# Editing a nanobody against a HEAT repeat protein

The starting design was a nanobody (VHH) seated against a helical surface of a HEAT repeat domain-containing protein from Rhodospirillales. Nothing was measured in the laboratory: all structures and effects on binding are computed predictions.

Target sequence: MMARNNSLDSVEKARLLRGLAFRVHRKQPCPEALAEMLGEESRGGRHRIFSAALDLISEEGVLPALQAIDLIGDEAAAIMAAVLDANDHRLLSAALGRLADHIERTA

Starting nanobody: QLQLVESGGGLVQAGGSLRLSCTASGSVDYMGWFRQGPGKEREFVASITWSSGSTYYVDSVKGRFTISRDNAKNTLYLQMNSLKSEDTAVYYCAAATSLLSVFDFHWGKGTRVTVSS

In silico complex, binder last:
Amino acid sequence: MMARNNSLDSVEKARLLRGLAFRVHRKQPCPEALAEMLGEESRGGRHRIFSAALDLISEEGVLPALQAIDLIGDEAAAIMAAVLDANDHRLLSAALGRLADHIERTA
Amino acid sequence: QLQLVESGGGLVQAGGSLRLSCTASGSVDYMGWFRQGPGKEREFVASITWSSGSTYYVDSVKGRFTISRDNAKNTLYLQMNSLKSEDTAVYYCAAATSLLSVFDFHWGKGTRVTVSS
């Protein structure tokens, strides 16, 4: 059993990104999908990690929220901004999946 | 084979301004600026989406730097105002030919910016 901590490991990050990719693939708006996913994860006993990100979704948007929980760094955020601007759920879903693959490859 | 040609770097006093340029030899979906300061890892600065012109900036440069694009000239610009010593770096132009190329950038050679106190 892994020790409890206040940060996500690479496996958890990839799982969250793929979960988000799946919801977006089914045409759920990305802000909504992220909020629901983080709400579900928060009930799993890691509320502190996710509470700031949940607030950021409505106040600042999806990208700052993803950065706040360290799902993306600045490089990935720059690309994801362009992907989000394209307003294409299939592109967004594919990009989130590639980001998850990248995180696992570099762990 | 996409080529990126940067220019505009130089020596400038703190508080001063510089304008960087980068011309791409072919079609791109995304362009941006990254920088690498002395002894530091490369970091993102700003980006622009080719078609929409939408921009994204790292927090440390917001309000001071402006990224822009001239579609007709296939050229990316970075206007850097209120420069600080921590902005000293080699600035790299980066481009992606597809937004699905999330981590497969084409890179320029870099242009050096030195900000003196």

Residues are numbered sequentially along each chain, without an antibody numbering scheme.

At the middle of the site, binder Y30 lay against target A78, I79 and A82, and binder V102 and F105 also met I79. Binder L99, L100 and F103 reached a second helical stretch bearing target L91, L99 and H102. Among the polar contacts, binder R42 formed a salt bridge with target E75, while hydrogen bonds joined binder Y56 to target Q67 and binder S52 and S54 to target D85.

Each mutant was made from, and compared with, the best design so far, called the reference.

## S54N

Binder S54, which hydrogen-bonded to target D85, became asparagine. Against the reference, the mutant tied on predicted affinity and was not kept.

N54 preserved the hydrogen bond and also rested against D85. Both side chains can donate to a carboxylate, which probably made them interchangeable.

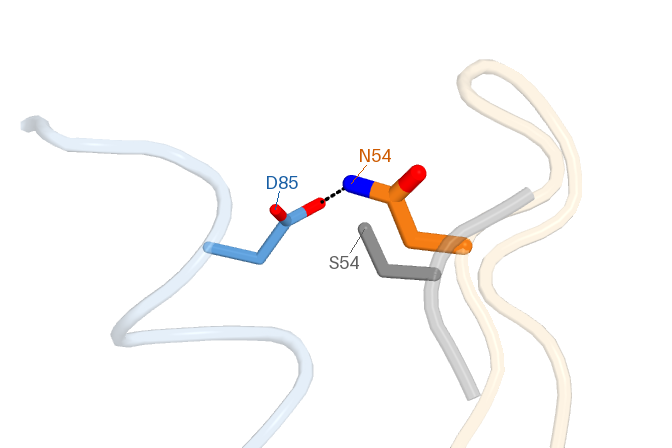
S54N beside target D85, with the old side chain in gray, the new one in orange and target residues in blue. Throughout, dashed lines are the polar contacts of just the one model drawn; the text counts only contacts that most of the models share.

## F103E

Binder F103, whose ring touched target A76, L99 and H102, became glutamate. In a word, the predicted effect was neutral, and the reference stood.

E103 still reached target L99 and H102, though not A76. Binder Y56 lost its hydrogen bond to target Q67, while binder L99, L100 and V102 each found new nonpolar contact. These changes may have balanced out.

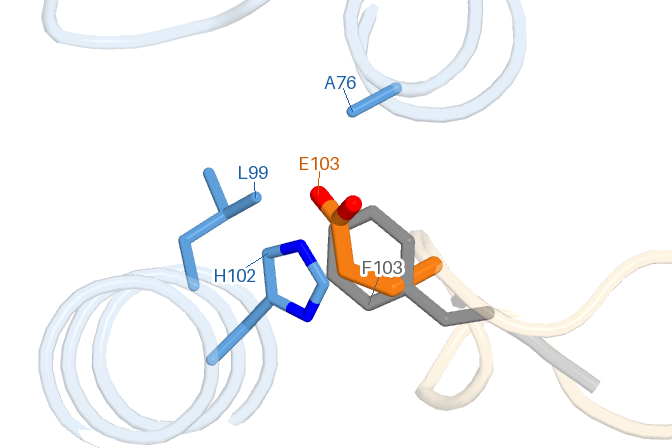
F103E with target A76, L99 and H102.

## L99I

Binder L99, nestled against target A82 and L91, became isoleucine. With this edit, predicted binding went down, so leucine stayed.

The mutant could not be placed reliably on the target, leaving no contacts to interpret. Isoleucine branches closer to the backbone than leucine and may have suited this loop less well.

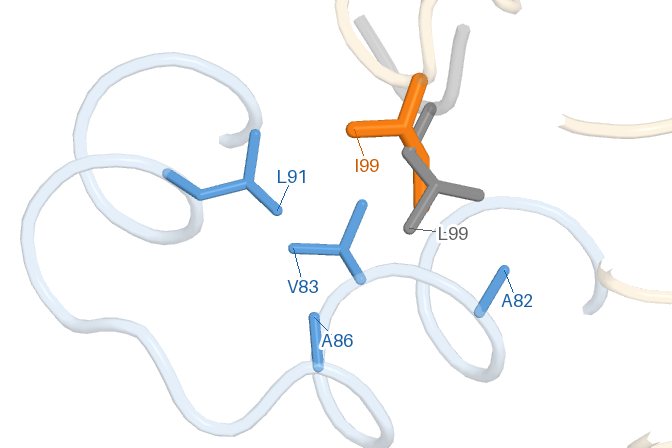
L99I with target A82, V83, A86 and L91.

## A96L

Binder A96, which had no consistent contact with the target, became leucine. The mutant beat the reference on predicted affinity and took its place.

L96 reached target I79, and binder F103 gained contact with target E75. The longer side chain probably filled space that alanine had left open beside the hydrophobic I79.

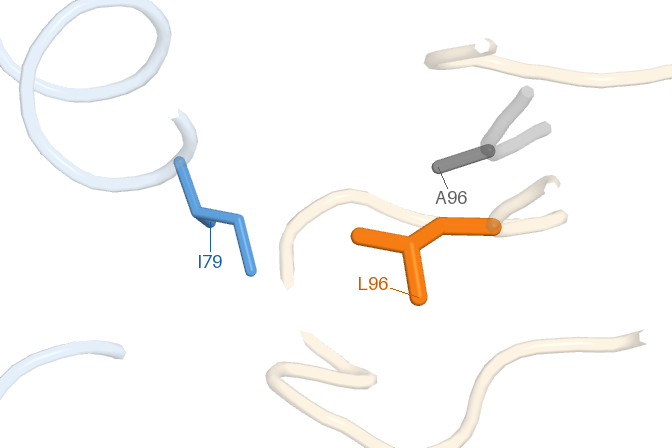
A96L beside target I79.

## T49L

Binder T49, which only grazed target A82, became leucine. The one-word verdict on predicted binding was worse, and the edit was dropped.

L49 settled against A82, but binder F103 and F105 both lost touch with target E75. The added bulk may have shifted the binder, gaining a local contact at the expense of others.

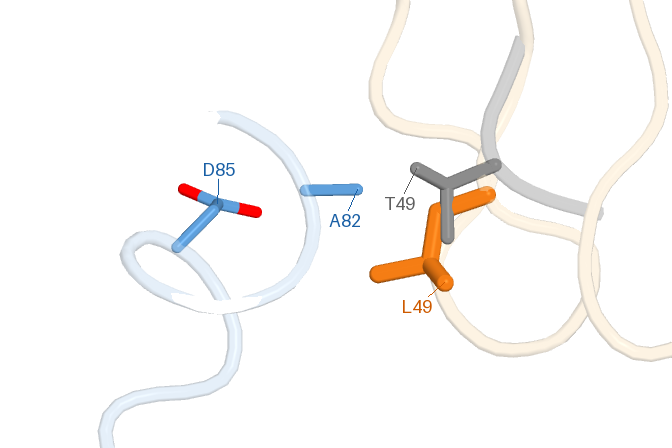
T49L with target A82 and D85.

## V102L

Binder V102, in contact with target I79 and A95, became leucine. Modelled binding stayed about where it was, and valine was retained.

L102 leaned on target R98 instead, while binder L100 picked up target A95. The loop appeared to exchange contacts without net benefit.

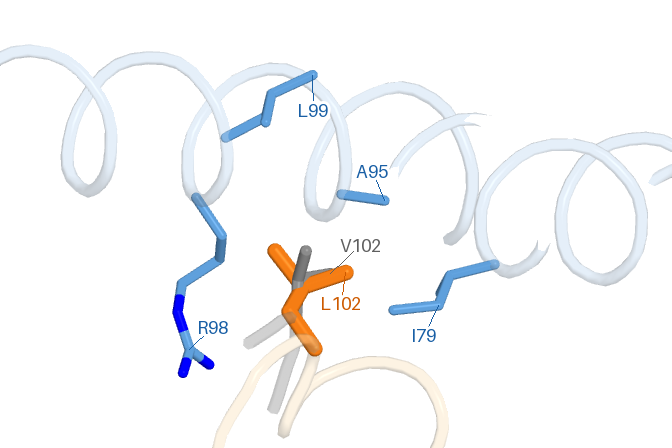
V102L with target I79, A95, R98 and L99.

## F103I

Binder F103, by now touching target E75, A76, I79, L99 and H102, became isoleucine. This mutant lost to the reference on predicted affinity and was set aside.

Of those partners, I103 kept only H102, and binder Y56 came away from target A77. Since glutamate had been tolerated here, losing the ring was an incomplete explanation. Isoleucine may have fitted poorly because it branches near the backbone, with no polar group to compensate.

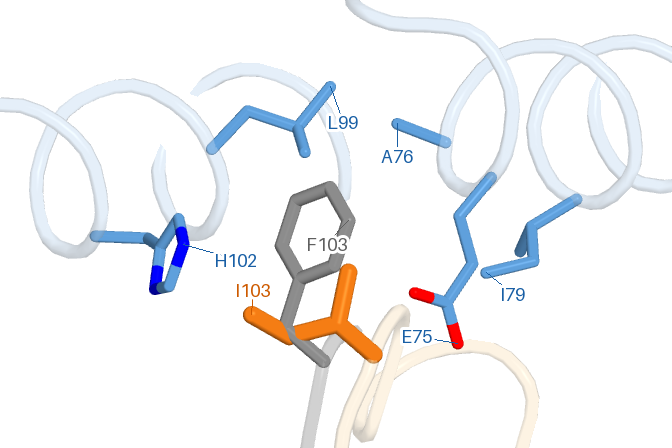
F103I with target E75, A76, I79, L99 and H102.

## Y30L

Binder Y30, lying across target A78, I79 and A82, became leucine. In short, predicted binding was far better, and Y30L+A96L became the reference.

L30 itself touched only I79, but binder Y56 gained a hydrogen bond to target D74, binder V58 also met D74, and binder L100 reached target A95. Some contacts lapsed, including binder L99 with target L91. A smaller side chain plausibly let the nanobody settle more comfortably against the helix.

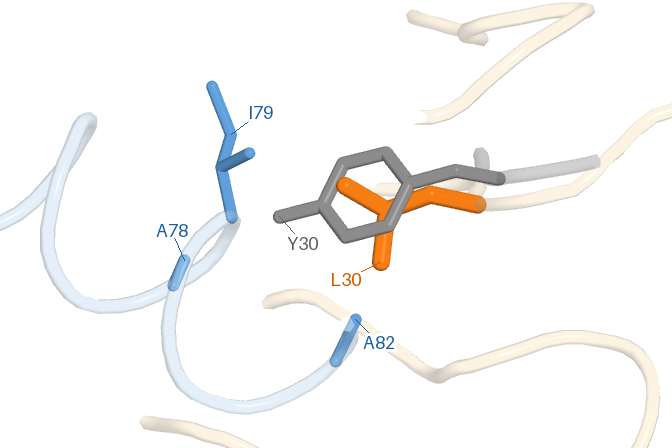
Y30L with target A78, I79 and A82.

## L96F

Binder L96, resting on target I79, became phenylalanine. Predicted binding fell sharply, so leucine remained.

F96 still touched I79, but binder Y56 lost its hydrogen bond to target D74, binder V58 left D74, and binder T49 left target A82. New contacts with target L91 and R98 did not make up for it. The space seemed to have a preferred size: alanine fell short, leucine fitted, and a rigid ring pushed the binder out of position.

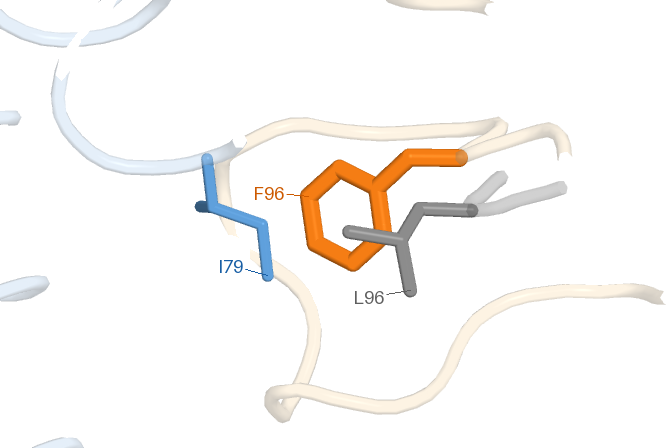
L96F beside target I79.

## F105W

Binder F105, which sat against target E75 and I79, became tryptophan. Against the reference, this mutant won on predicted affinity, and Y30L+A96L+F105W was carried forward.

W105 stayed on I79 and formed a hydrogen bond with E75. Tryptophan's ring NH can donate to a carboxylate, which phenylalanine cannot do. It probably suited a spot where acidic and hydrophobic residues lie side by side.

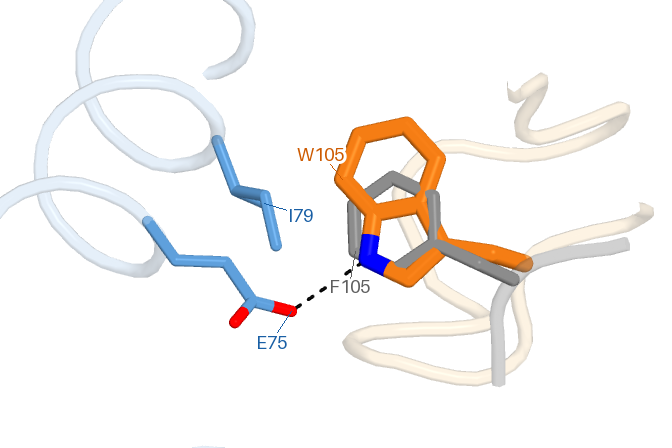
F105W with target E75 and I79.

## L30Y

Binder L30, now touching target I79 and A82, was changed back to tyrosine. Put in a word, the prediction was worse, and leucine was kept.

Y30 held both contacts and added a hydrogen bond to the backbone of target A78, while binder D104 formed a salt bridge with target R98. However, binder S52 and S54 lost their hydrogen bonds to target D85, and binder T49 left target A82. As in the earlier comparison, the larger ring seemed to compromise the fit elsewhere.

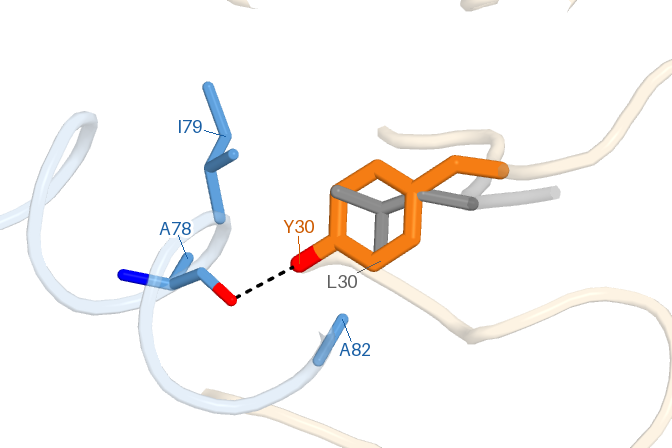
L30Y with target A78, I79 and A82.

## V28T

Binder V28, which made no lasting contact with the target, became threonine. Computed binding held roughly level, and the reference was unchanged.

T28 did not engage the target either. A swap between similarly sized residues outside the contact surface probably had little to act on.

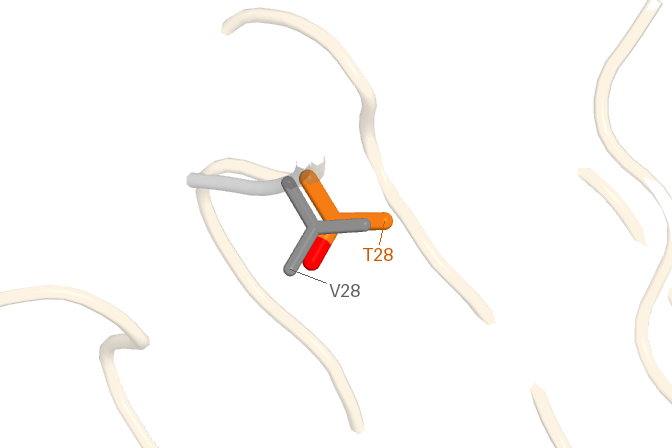
V28T, with no target residue near enough to be drawn.

## T97L

Binder T97, also without a regular partner on the target, became leucine. The mutant drew with the reference on predicted affinity and was not adopted.

L97 found no partner, although its neighbor L96 touched target I79. Adjacent side chains often point in different directions, which may explain why leucine added nothing here.

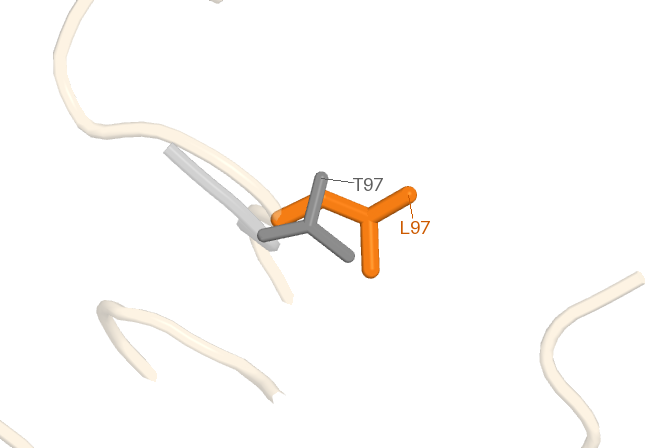
T97L, with no target residue close enough to show.

## W105Y

Binder W105, hydrogen-bonded to target E75 and resting on I79, became tyrosine. The predicted effect was best summed up as neutral, so tryptophan stayed.

Y105 also hydrogen-bonded to E75 and lay against it, but gave up I79. The tie suggested that an aromatic side chain with a donor for E75 mattered more than the particular ring.

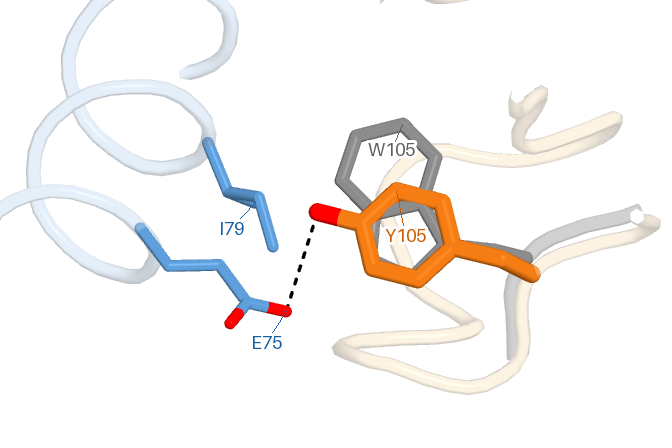
W105Y with target E75 and I79.

## F103D

Binder F103, spread over target E75, A76, I79, L99 and H102, became aspartate. Predicted binding hardly moved, and the edit was not kept.

D103 surrendered most of that packing, but it touched and hydrogen-bonded to target H102 and formed a salt bridge with target R105. These polar interactions apparently repaid the loss of the ring, an option that isoleucine had lacked.

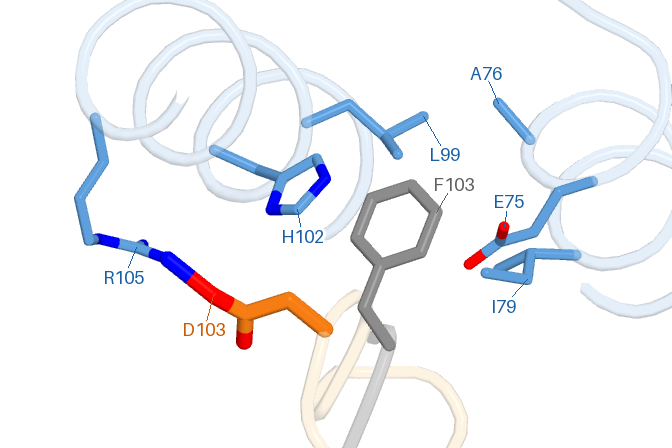
F103D with target E75, A76, I79, L99, H102 and R105.

## V102A

Binder V102, now against target I79 and R98, became alanine. On predicted affinity the mutant was level with the reference, which stayed in place.

A102 merely brushed I79, and binder L100 lost contact with target A94. With both leucine and alanine tolerated, packing from this position probably contributed little.

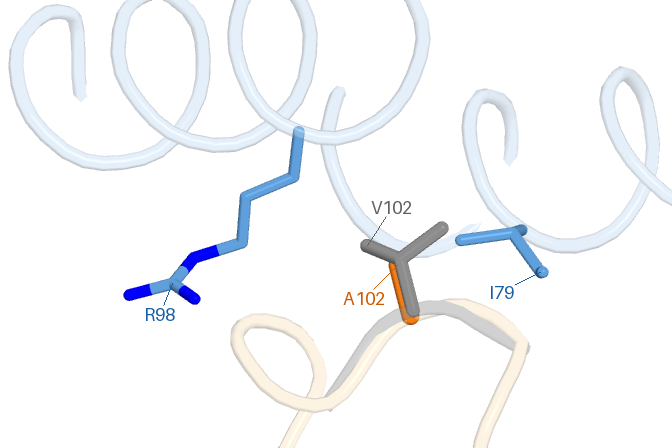
V102A with target I79 and R98.

## L100E

Binder L100, which touched target L91 and A94 and made a backbone hydrogen bond to target R98, became glutamate. Neutral was the word for this prediction, and leucine was retained.

E100 still lay on L91 and A94, presumably through the nonpolar part of its side chain. The hydrogen bond was no longer seen, and no salt bridge to R98 replaced it. The contacts did not explain why that loss cost so little.

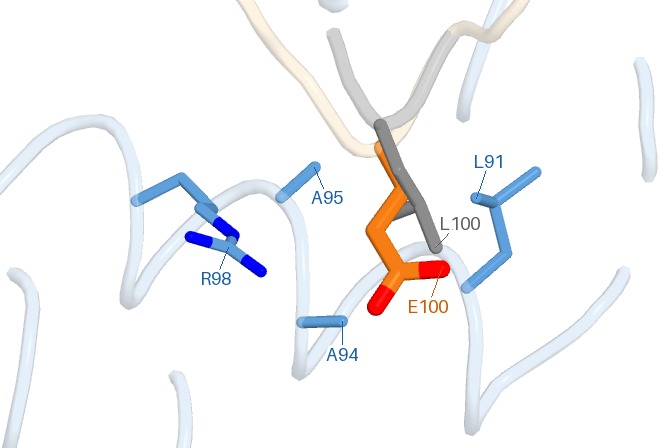
L100E with target L91, A94, A95 and R98.

## F103Y

Binder F103, still contacting target E75, A76, I79, L99 and H102, became tyrosine. Expected binding stayed put, as did the reference.

Y103 kept all of those partners except I79. Its hydroxyl made no hydrogen bond to the target, so it likely behaved much like phenylalanine.

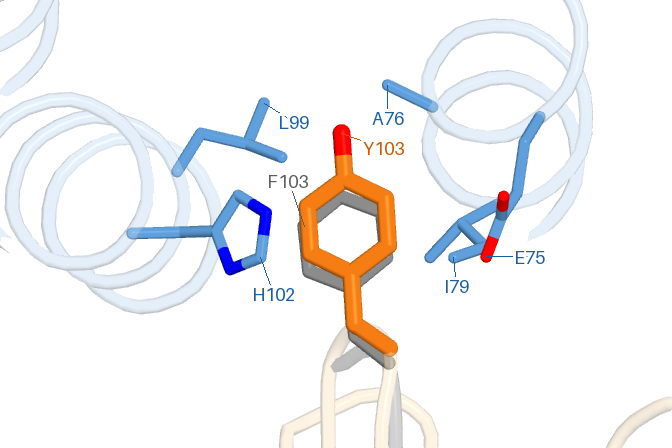
F103Y with target E75, A76, I79, L99 and H102.

## The final design

The best design was Y30L+A96L+F105W. It was predicted to bind far better than the starting nanobody, and its interface was modelled with confidence.

Final nanobody: QLQLVESGGGLVQAGGSLRLSCTASGSVDLMGWFRQGPGKEREFVASITWSSGSTYYVDSVKGRFTISRDNAKNTLYLQMNSLKSEDTAVYYCAALTSLLSVFDWHWGKGTRVTVSS

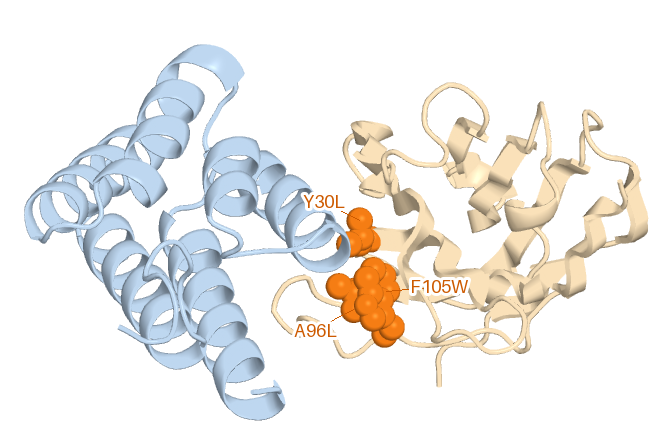
The final complex, with the target in pale blue, the binder in pale orange and the side chains of Y30L+A96L+F105W as orange spheres.

## What this target wants from a binder

The predictions favored well-sized hydrophobic side chains around target I79, which all three retained edits touched. Leucine was the best residue tried at binder positions 30 and 96. At binder 105, they favored an aromatic residue able to hydrogen-bond to target E75, either tryptophan or tyrosine. Binder L99, against target A82, V83 and L91, was also worth preserving.

Polar contacts framed this core, with binder S52 and S54 bonding to target D85 and binder Y56 to target Q67 and D74. Binder F34 and F44 added packing around target E75. Of these binder positions only 54 was edited, and asparagine served about as well as serine.

Binder 103 accepted either an aromatic ring or an acidic side chain near target H102. The edits tried at binder 28, 97, 100 and 102 made little predicted difference.

The predictions disfavored extra bulk in the binder's core contacts, namely tyrosine at 30, leucine at 49 and especially phenylalanine at 96, as well as isoleucine at 99 or 103. Each of those bulkier residues kept or gained a local contact while others were lost, so an edit is best judged by how the whole interface sits.